# Fitting a minibinder to a Streptomyces isomerase

The binder covers two helices and nearby loops of an isomerase from Streptomyces termitum, a surface of alanines and leucines bordered by charged side chains. The binder has 82 residues and meets this surface with its first two helices. All structures and binding outcomes here are computational predictions, and none comes from an assay.

Target sequence: MPQIAVDHSAPLDRRGFALALHALLAEATGVPAAACTTRFRRVEEAFTGTGTAERAVAHVDIVLRYGRHDDAKRRISKAVLALLRGHLAPPGDARLSVEIRDFENSYVEG

Starting binder: DDKVDFNNFEEIVQELLQLAIRLLLKMVDDDDDESESDVKFIISAIKILEKIAESKGGSSEDSREFIKKVFRFVLKIEAEVD

In silico complex, binder last:
């Protein structure tokens, strides 16, 4: 049931990243890798900071069930960030970010 | 080296992948300069292990030598982290 969305304009090894991410989340949370869903969304344009030139970006949004301390989430986010940077294809200067959120009580899946 | 039994190659690759991921999770808590190069190596190992795990013919001599190298590295890092 972990739900992951990746918004990116940076070239990314999508399949390699998703497989490694699901294995990482399974190790960190105990939820089976098979329960993870990762969606990739292409960012058409991104502007960062005060620059006039477009800069490549990638953002990973991870939603998990409630109950983890912030320290545990931060550790997972750091590991995911390292994994994301390693799956840029080719490697490059991109602005990368990761966030972990909790599901609301209204979450349902079928 | 000699502890790696390739009779269950697919299982060994999966176990090493899990071990590498466990190490990554431990290493990102350290702000140590030595950890930065180790994190880069472990990320590279994860990527290669992913590809070996997806391949039907993942038991080549090159794959076996790579697996031994990763195994030695993981054991070294576990000793240092503990």
């Amino acid at each position: 049931m972990p739900q992951i969305a990746v918004d990116h304009s940076a070239p990314l090894d999508r399949r390699g990243f998703a497989l490694a991410l699901h294995a990482l989340l399974a190790e960190a949370t105990g939820v089976p890798a098979a329960a993870c869903t990762t969606r990739f969304r292409r960012v058409e344009e991104a502007f960062t900071g005060t620059g006039t030139a477009e800069r490549a970006v990638a953002h990973v949004d991870i939603v998990l069930r409630y109950g983890r301390h912030d320290d545990a989430k931060r550790r997972i986010s750091k590991a995911v960030l390292a994994l994301l940077r390693g799956h840029l294809a080719p490697p490059g200067d991109a602005r990368l970010s990761v966030e972990i959120r909790d599901f609301e009580n209204s979450y349902v899946e079928g | 080296d000699d502890k790696v039994d390739f009779n269950n190659f697919e299982e060994i690759v999966q176990e090493l992948l899990q071990l590498a991921i466990r190490l990554l999770l431990k290493m990102v808590d350290d702000d140590d300069d030595e950890s930065e190069s180790d994190v880069k190596f472990i990320i590279s190992a994860i990527k290669i292990l992913e590809k070996i795990a997806e391949s039907k013919g993942g038991s080549s001599e090159d794959s076996r030598e790579f697996i031994k190298k990763v195994f030695r590295f993981v054991l070294k890092i576990e000793a240092e982290v503990d």

Each step makes replacements in the template, the best design so far, and is compared with it. Replaced residues always belong to the binder.

## Step 1

Q: In helix 2, Lys47 touches target Gly86 and His87 and hydrogen-bonds to the Gly86 backbone. Glu50 touches target Gly16 and hydrogen-bonds to His87. What follows from lysine 47 to leucine with glutamate 50 to threonine?

A: The pair is computed to be neutral, so the template stays. Leu47 touches target His87 and Thr50 meets target Leu19. Nonpolar contact may offset the two lost hydrogen bonds.

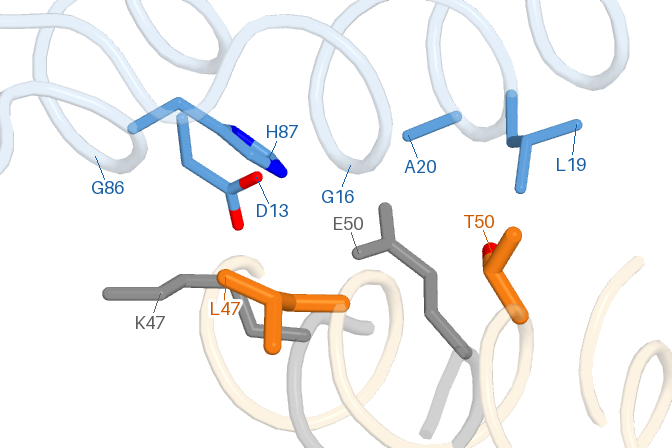
Lysine 47 to leucine and glutamate 50 to threonine near target Gly16, Leu19, Gly86 and His87, with old side chains gray, new ones orange and target residues blue. Only one of the repeated predictions is pictured each time, with dashes for its possible hydrogen bonds; the discussion ignores those that don't recur across predictions.

## Step 2

Q: Arg22 in helix 1 forms a salt bridge with target Glu27, and Lys47 bonds to the target's Gly86 backbone. How does arginine 22 to glutamine fare with lysine 47 to arginine?

A: The computed effect is negligible, and neither is kept. Gln22 hydrogen-bonds to Glu27, while Arg47 keeps the backbone bond and adds a salt bridge to target Asp13. Elsewhere, binder Asp31 pairs with target Lys78 and binder Glu54 loses target Arg15. These trades may cancel.

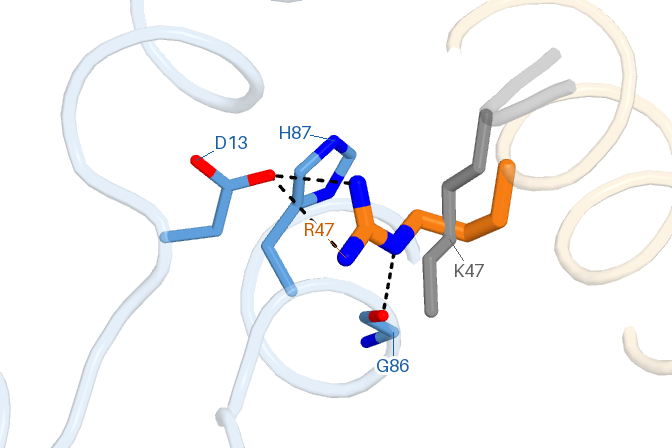
Lysine 47 to arginine beside target Asp13, Gly86 and His87.

## Step 3

Q: The binder's Leu24, in helix 1, rests against target Ala79. What does leucine 24 to methionine do?

A: It is computed to be unfavorable and is dropped. Methionine reaches the target's Leu24 and Leu83 but leaves Ala79. Binder Leu25 also loses Ala79, and binder Ile43 loses Leu83, suggesting that the longer chain disturbs its neighbors' fit.

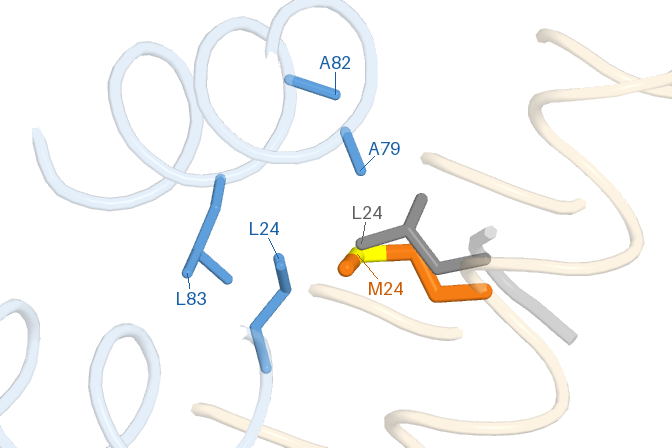
Leucine 24 to methionine among target Leu24, Ala79, Ala82 and Leu83.

## Step 4

Q: Ile46 in helix 2 only grazes target Ala20 and Leu83. What comes of isoleucine 46 to valine?

A: The prediction hardly moves, and isoleucine stays. Valine skims the same two residues, so the missing carbon probably contributes little.

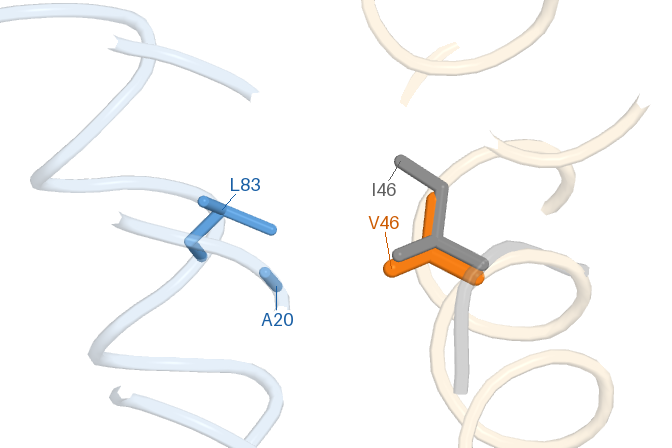
Isoleucine 46 to valine near target Ala20 and Leu83.

## Step 5

Q: Arg22 pairs with target Glu27, and Leu25 in helix 1 lies against target Leu24, Glu27, Ala28 and Ala79. What about arginine 22 to lysine with leucine 25 to asparagine?

A: This combination is computed to be unfavorable and is set aside. Lys22 touches Glu27 without a salt bridge, and Asn25 only brushes the leucine's former partners. A small polar group likely suits this mostly nonpolar patch poorly, though either replacement could be responsible.

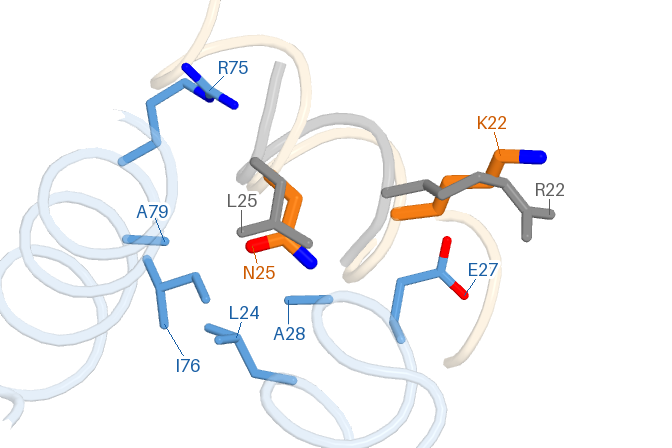
Arginine 22 to lysine and leucine 25 to asparagine near target Leu24, Glu27, Ala28 and Ala79.

## Step 6

Q: Lys47 bonds to the target's Gly86 backbone, and Glu54 in helix 2 forms a salt bridge with target Arg15. What results from lysine 47 to leucine with glutamate 54 to tyrosine?

A: Predicted binding is about the same, leaving the template in place. Leu47 lies against target Gly86 and His87, and Tyr54 against target Leu19. Nonpolar contacts again seem able to stand in for polar ones.

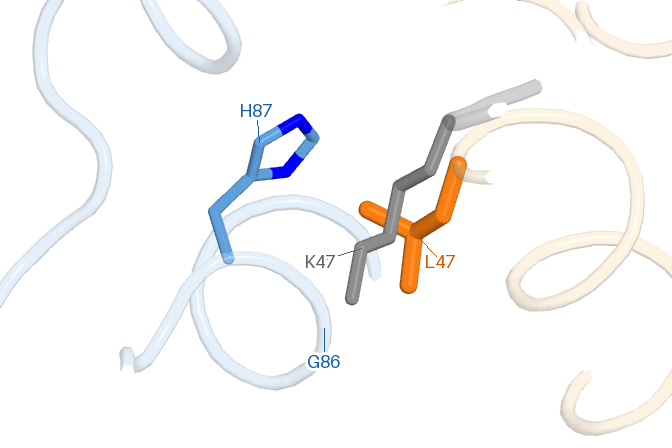
Lysine 47 to leucine beside target Gly86 and His87.

## Step 7

Q: Glu50 touches target Gly16 and hydrogen-bonds to target His87. What is the effect of glutamate 50 to asparagine?

A: The replacement is computed to be favorable, and Asn50 enters the template. It has only faint contact with target Leu19 and Ala20, and binder Leu25 loses touch with target Leu24 and Glu27. The contacts do not explain the gain.

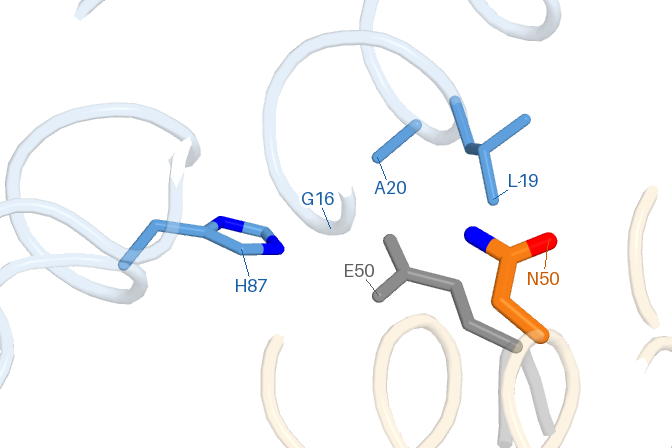
Glutamate 50 to asparagine near target Gly16, Leu19, Ala20 and His87.

## Step 8

Q: Ile21 in helix 1 meets target Ala23, Leu24 and Glu27, while Ile43 in helix 2 meets target Ala82 and Leu83. How do isoleucine 21 to methionine and isoleucine 43 to valine fare?

A: Together they are computed to be favorable, and both carry forward. Met21 extends its reach to target Ala20, Val43 keeps both partners, and binder Leu25 gains target Leu24 and Ile76. The helices may settle more snugly, but the credit cannot be divided.

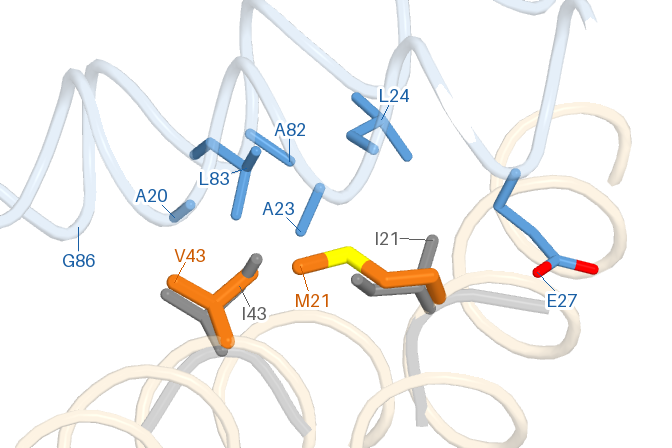
Isoleucine 21 to methionine and isoleucine 43 to valine against target Ala20, Ala23, Leu24, Ala82 and Leu83.

## Step 9

Q: Gln18 in helix 1 grazes target Glu27, and Val43 sits on target Ala82 and Leu83. What happens with glutamine 18 to lysine and valine 43 to tyrosine?

A: The result is computed to be strongly unfavorable, and both are discarded. Lys18 touches Glu27 without forming a salt bridge. Tyr43 trades Leu83 for target Gly86, which binder Lys47 no longer rests against. The ring may be too bulky here, although it is not tested alone.

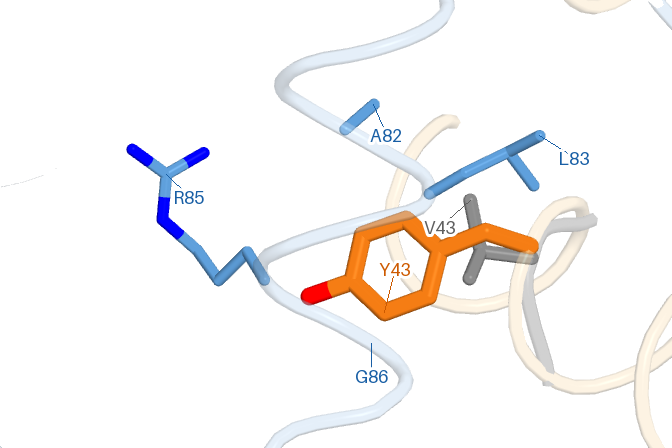
Valine 43 to tyrosine beside target Ala82, Leu83, Arg85 and Gly86.

## Step 10

Q: Met21 spans target Ala20, Ala23, Leu24 and Glu27, whereas Asp82, in a binder loop, has no lasting target contact. What do methionine 21 to valine and aspartate 82 to asparagine bring?

A: They are computed to be neutral and are not adopted. Val21 gives up Ala20, which binder Ile46 picks up, perhaps in compensation. Asn82 remains off the interface.

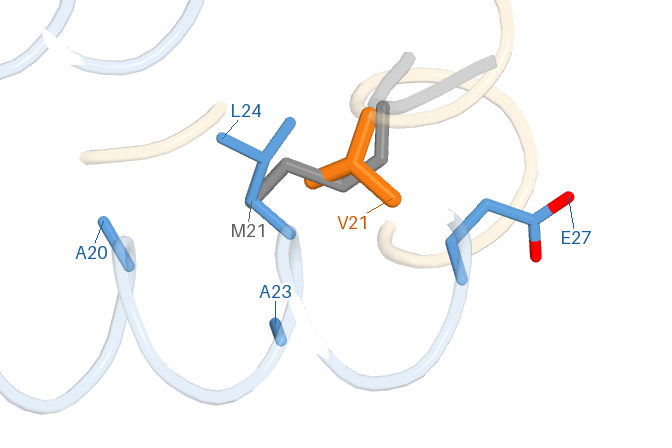
Methionine 21 to valine near target Ala20, Ala23, Leu24 and Glu27.

## Step 11

Q: Glu54 pairs with target Arg15, and Arg64 in helix 3 makes no regular contact with the target. What follows from glutamate 54 to alanine with arginine 64 to lysine?

A: Little changes in the prediction, so the template stands. Neither new residue holds a target contact. The Arg15 salt bridge appears dispensable, perhaps because water competes for charges at the interface edge.

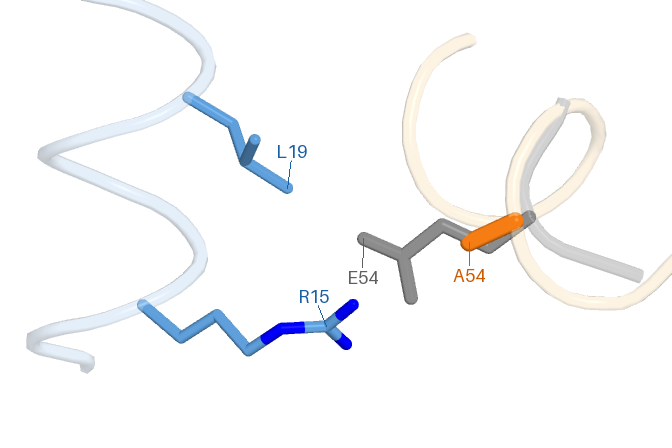
Glutamate 54 to alanine near target Arg15 and Leu19.

## Step 12

Q: Met21 covers target Ala20, Ala23, Leu24 and Glu27. What does methionine 21 to valine do alone?

A: On its own it is computed to be neutral, and methionine stays. Valine keeps all but Ala20. Binder Leu17, Leu25 and Ile46 gain target Ala23, Glu27 and Ala20 respectively, so neighbors seem to make up for the shorter chain.

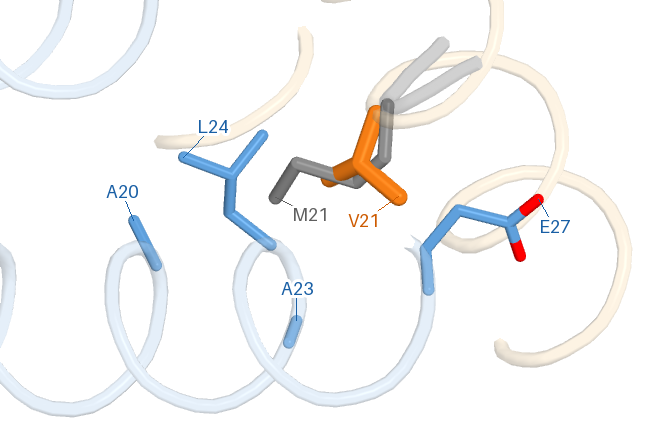
Methionine 21 to valine alone, with target Ala20, Ala23, Leu24 and Glu27.

## Step 13

Q: The binder's Ala20, in helix 1, has no persistent contact with the target. How does alanine 20 to isoleucine fare?

A: No appreciable difference is computed, and alanine remains. Isoleucine does not engage the target either, which probably explains the indifference.

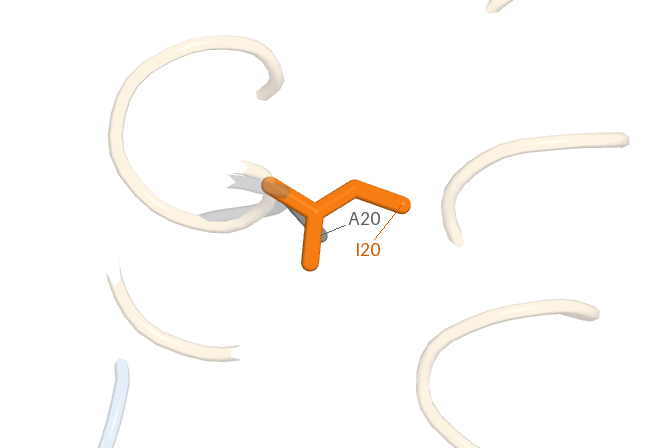
Alanine 20 to isoleucine, with no target residue close enough to draw.

## Step 14

Q: Met21 lies across target Ala20, Ala23, Leu24 and Glu27, and Lys47 touches target Gly86 and His87. What comes of methionine 21 to arginine with lysine 47 to asparagine?

A: The design is computed to be level with the template and is not kept. Arg21 touches Ala23, Leu24 and Glu27 without a salt bridge, its carbon chain plausibly serving as a nonpolar surface. Asn47 preserves the His87 contact and the hydrogen bond to the Gly86 backbone.

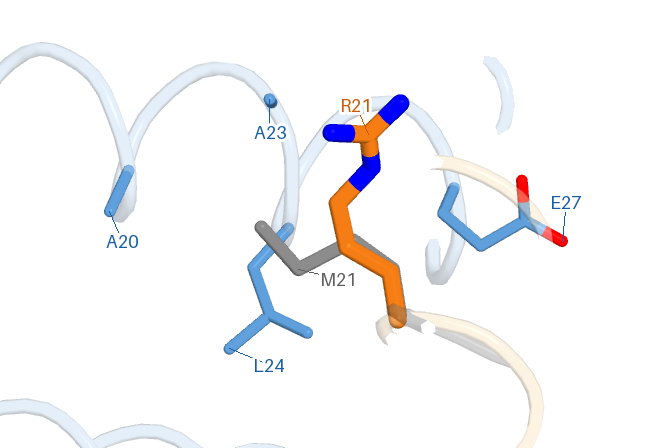
Methionine 21 to arginine beside target Ala20, Ala23, Leu24 and Glu27.

## Step 15

Q: Val43 touches target Ala82 and Leu83, while Val70 in helix 3 lies off the interface. What about valine 43 to alanine with valine 70 to isoleucine?

A: The pair is computed to be unfavorable, so both valines stay. Ala43 keeps its partners, but binder Lys47 loses its contact and hydrogen bond with target Gly86. Alanine may be too small to seat helix 2, or Ile70, still away from the target, may disturb the binder's fold.

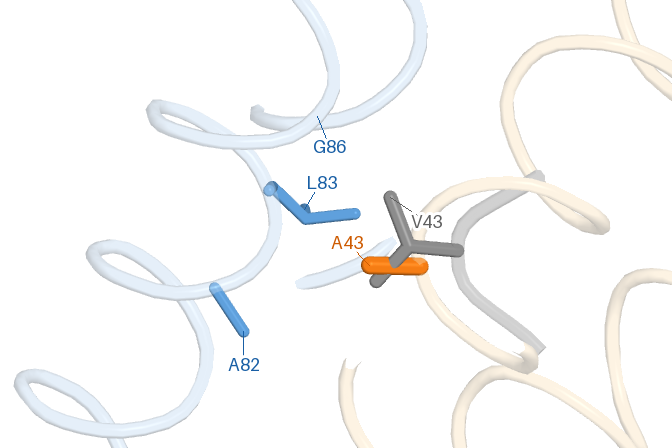
Valine 43 to alanine near target Ala82, Leu83 and Gly86.

## Step 16

Q: Met21 touches target Ala20, Ala23, Leu24 and Glu27, and Lys47 touches target His87 and bonds to the Gly86 backbone. What results from methionine 21 to valine with lysine 47 to arginine?

A: This pairing is computed to be favorable and becomes the template. Val21 lets go of Ala20. Arg47 keeps the backbone bond and adds a salt bridge to target Asp13, while binder Gln18 gains a hydrogen bond to Glu27.

Val21 alone is neutral in step 12, which points to arginine, whose long, branched tip can serve two partners. Its benefit may depend on context, since it brings no gain alongside Gln22 in step 2.

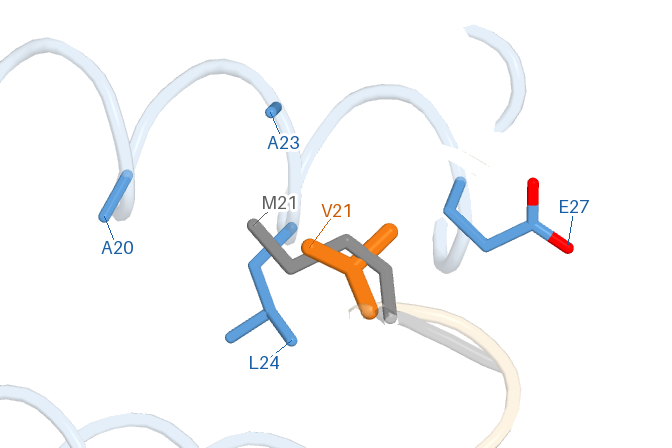
Methionine 21 to valine against target Ala20, Ala23, Leu24 and Glu27.

## Step 17

Q: Neither Leu17 in helix 1 nor Val70 holds a target contact in this template. What do leucine 17 to methionine and valine 70 to isoleucine do?

A: They are computed to be unfavorable and are dropped. Met17 grazes target Ala23, and Ile70 stays clear of the target. Binder Gln18 loses its bond to target Glu27, and binder Asn50 loses target Leu19. Ile70 also appears in step 15, which makes it a suspect without isolating it.

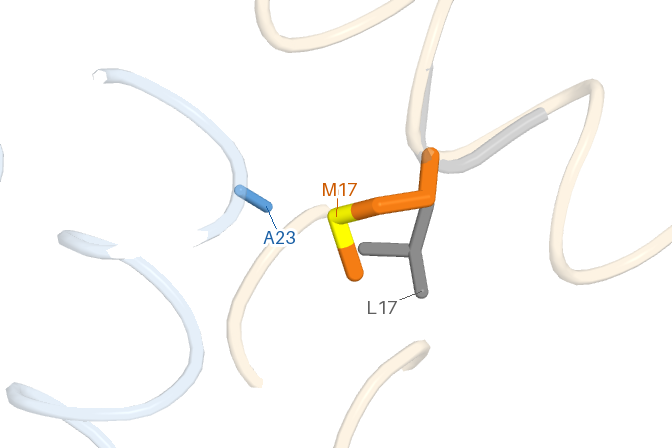
Leucine 17 to methionine near target Ala23.

## Step 18

Q: In helix 1, Arg22 forms a salt bridge with target Glu27, and Asp29 forms one with target Arg75. How do arginine 22 to proline and aspartate 29 to phenylalanine fare?

A: The outcome is computed to be unfavorable, and the template holds. Both new residues touch the old partners, but both salt bridges vanish, as does binder Gln18's bond to Glu27. Proline, lacking a backbone amide hydrogen, may also distort the helix. These causes cannot be separated.

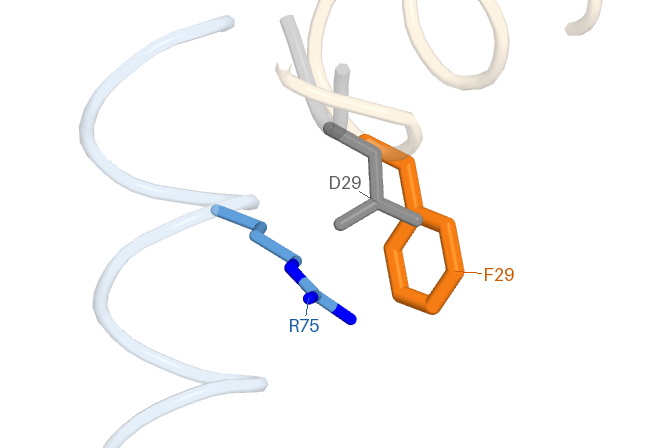
Aspartate 29 to phenylalanine beside target Arg75.

## The final design

The best design comes from step 16. It carries Val21, Val43, Arg47 and Asn50, has a confidently predicted interface, and is computed to be far more favorable than the start.

Final binder: DDKVDFNNFEEIVQELLQLAVRLLLKMVDDDDDESESDVKFIVSAIRILNKIAESKGGSSEDSREFIKKVFRFVLKIEAEVD

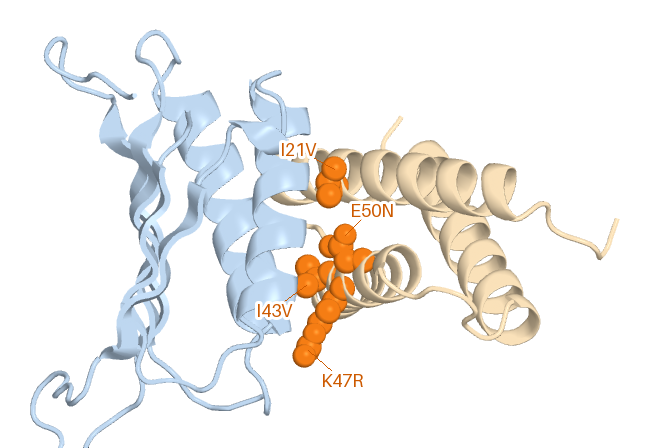
The final complex, with the target pale blue, the binder pale orange and side chains that differ from the start as orange spheres.

## What this target wants

The predictions favor a nonpolar center of modest side chains. Binder Leu24, Leu25 and Val28 cover the target's Leu24, Ala28, Ala79 and Leu83 between them, and Val43 fits against target Ala82, Leu83 and Gly86. Position 21, facing target Ala23 and Leu24, accepts several side chains with a nonpolar stretch.

Around that center, the favored design pairs binder Arg22 with target Glu27, Asp29 with target Arg75, and Arg47 with target Asp13 and the Gly86 backbone. Asparagine is preferred to glutamate at binder position 50, while the salt bridge from position 54 seems optional.

The predictions argue against methionine at binder position 24. With less certainty, because each comes paired with another replacement, they also disfavor asparagine at 25, tyrosine or alanine at 43, proline at 22, phenylalanine at 29 and isoleucine at 70.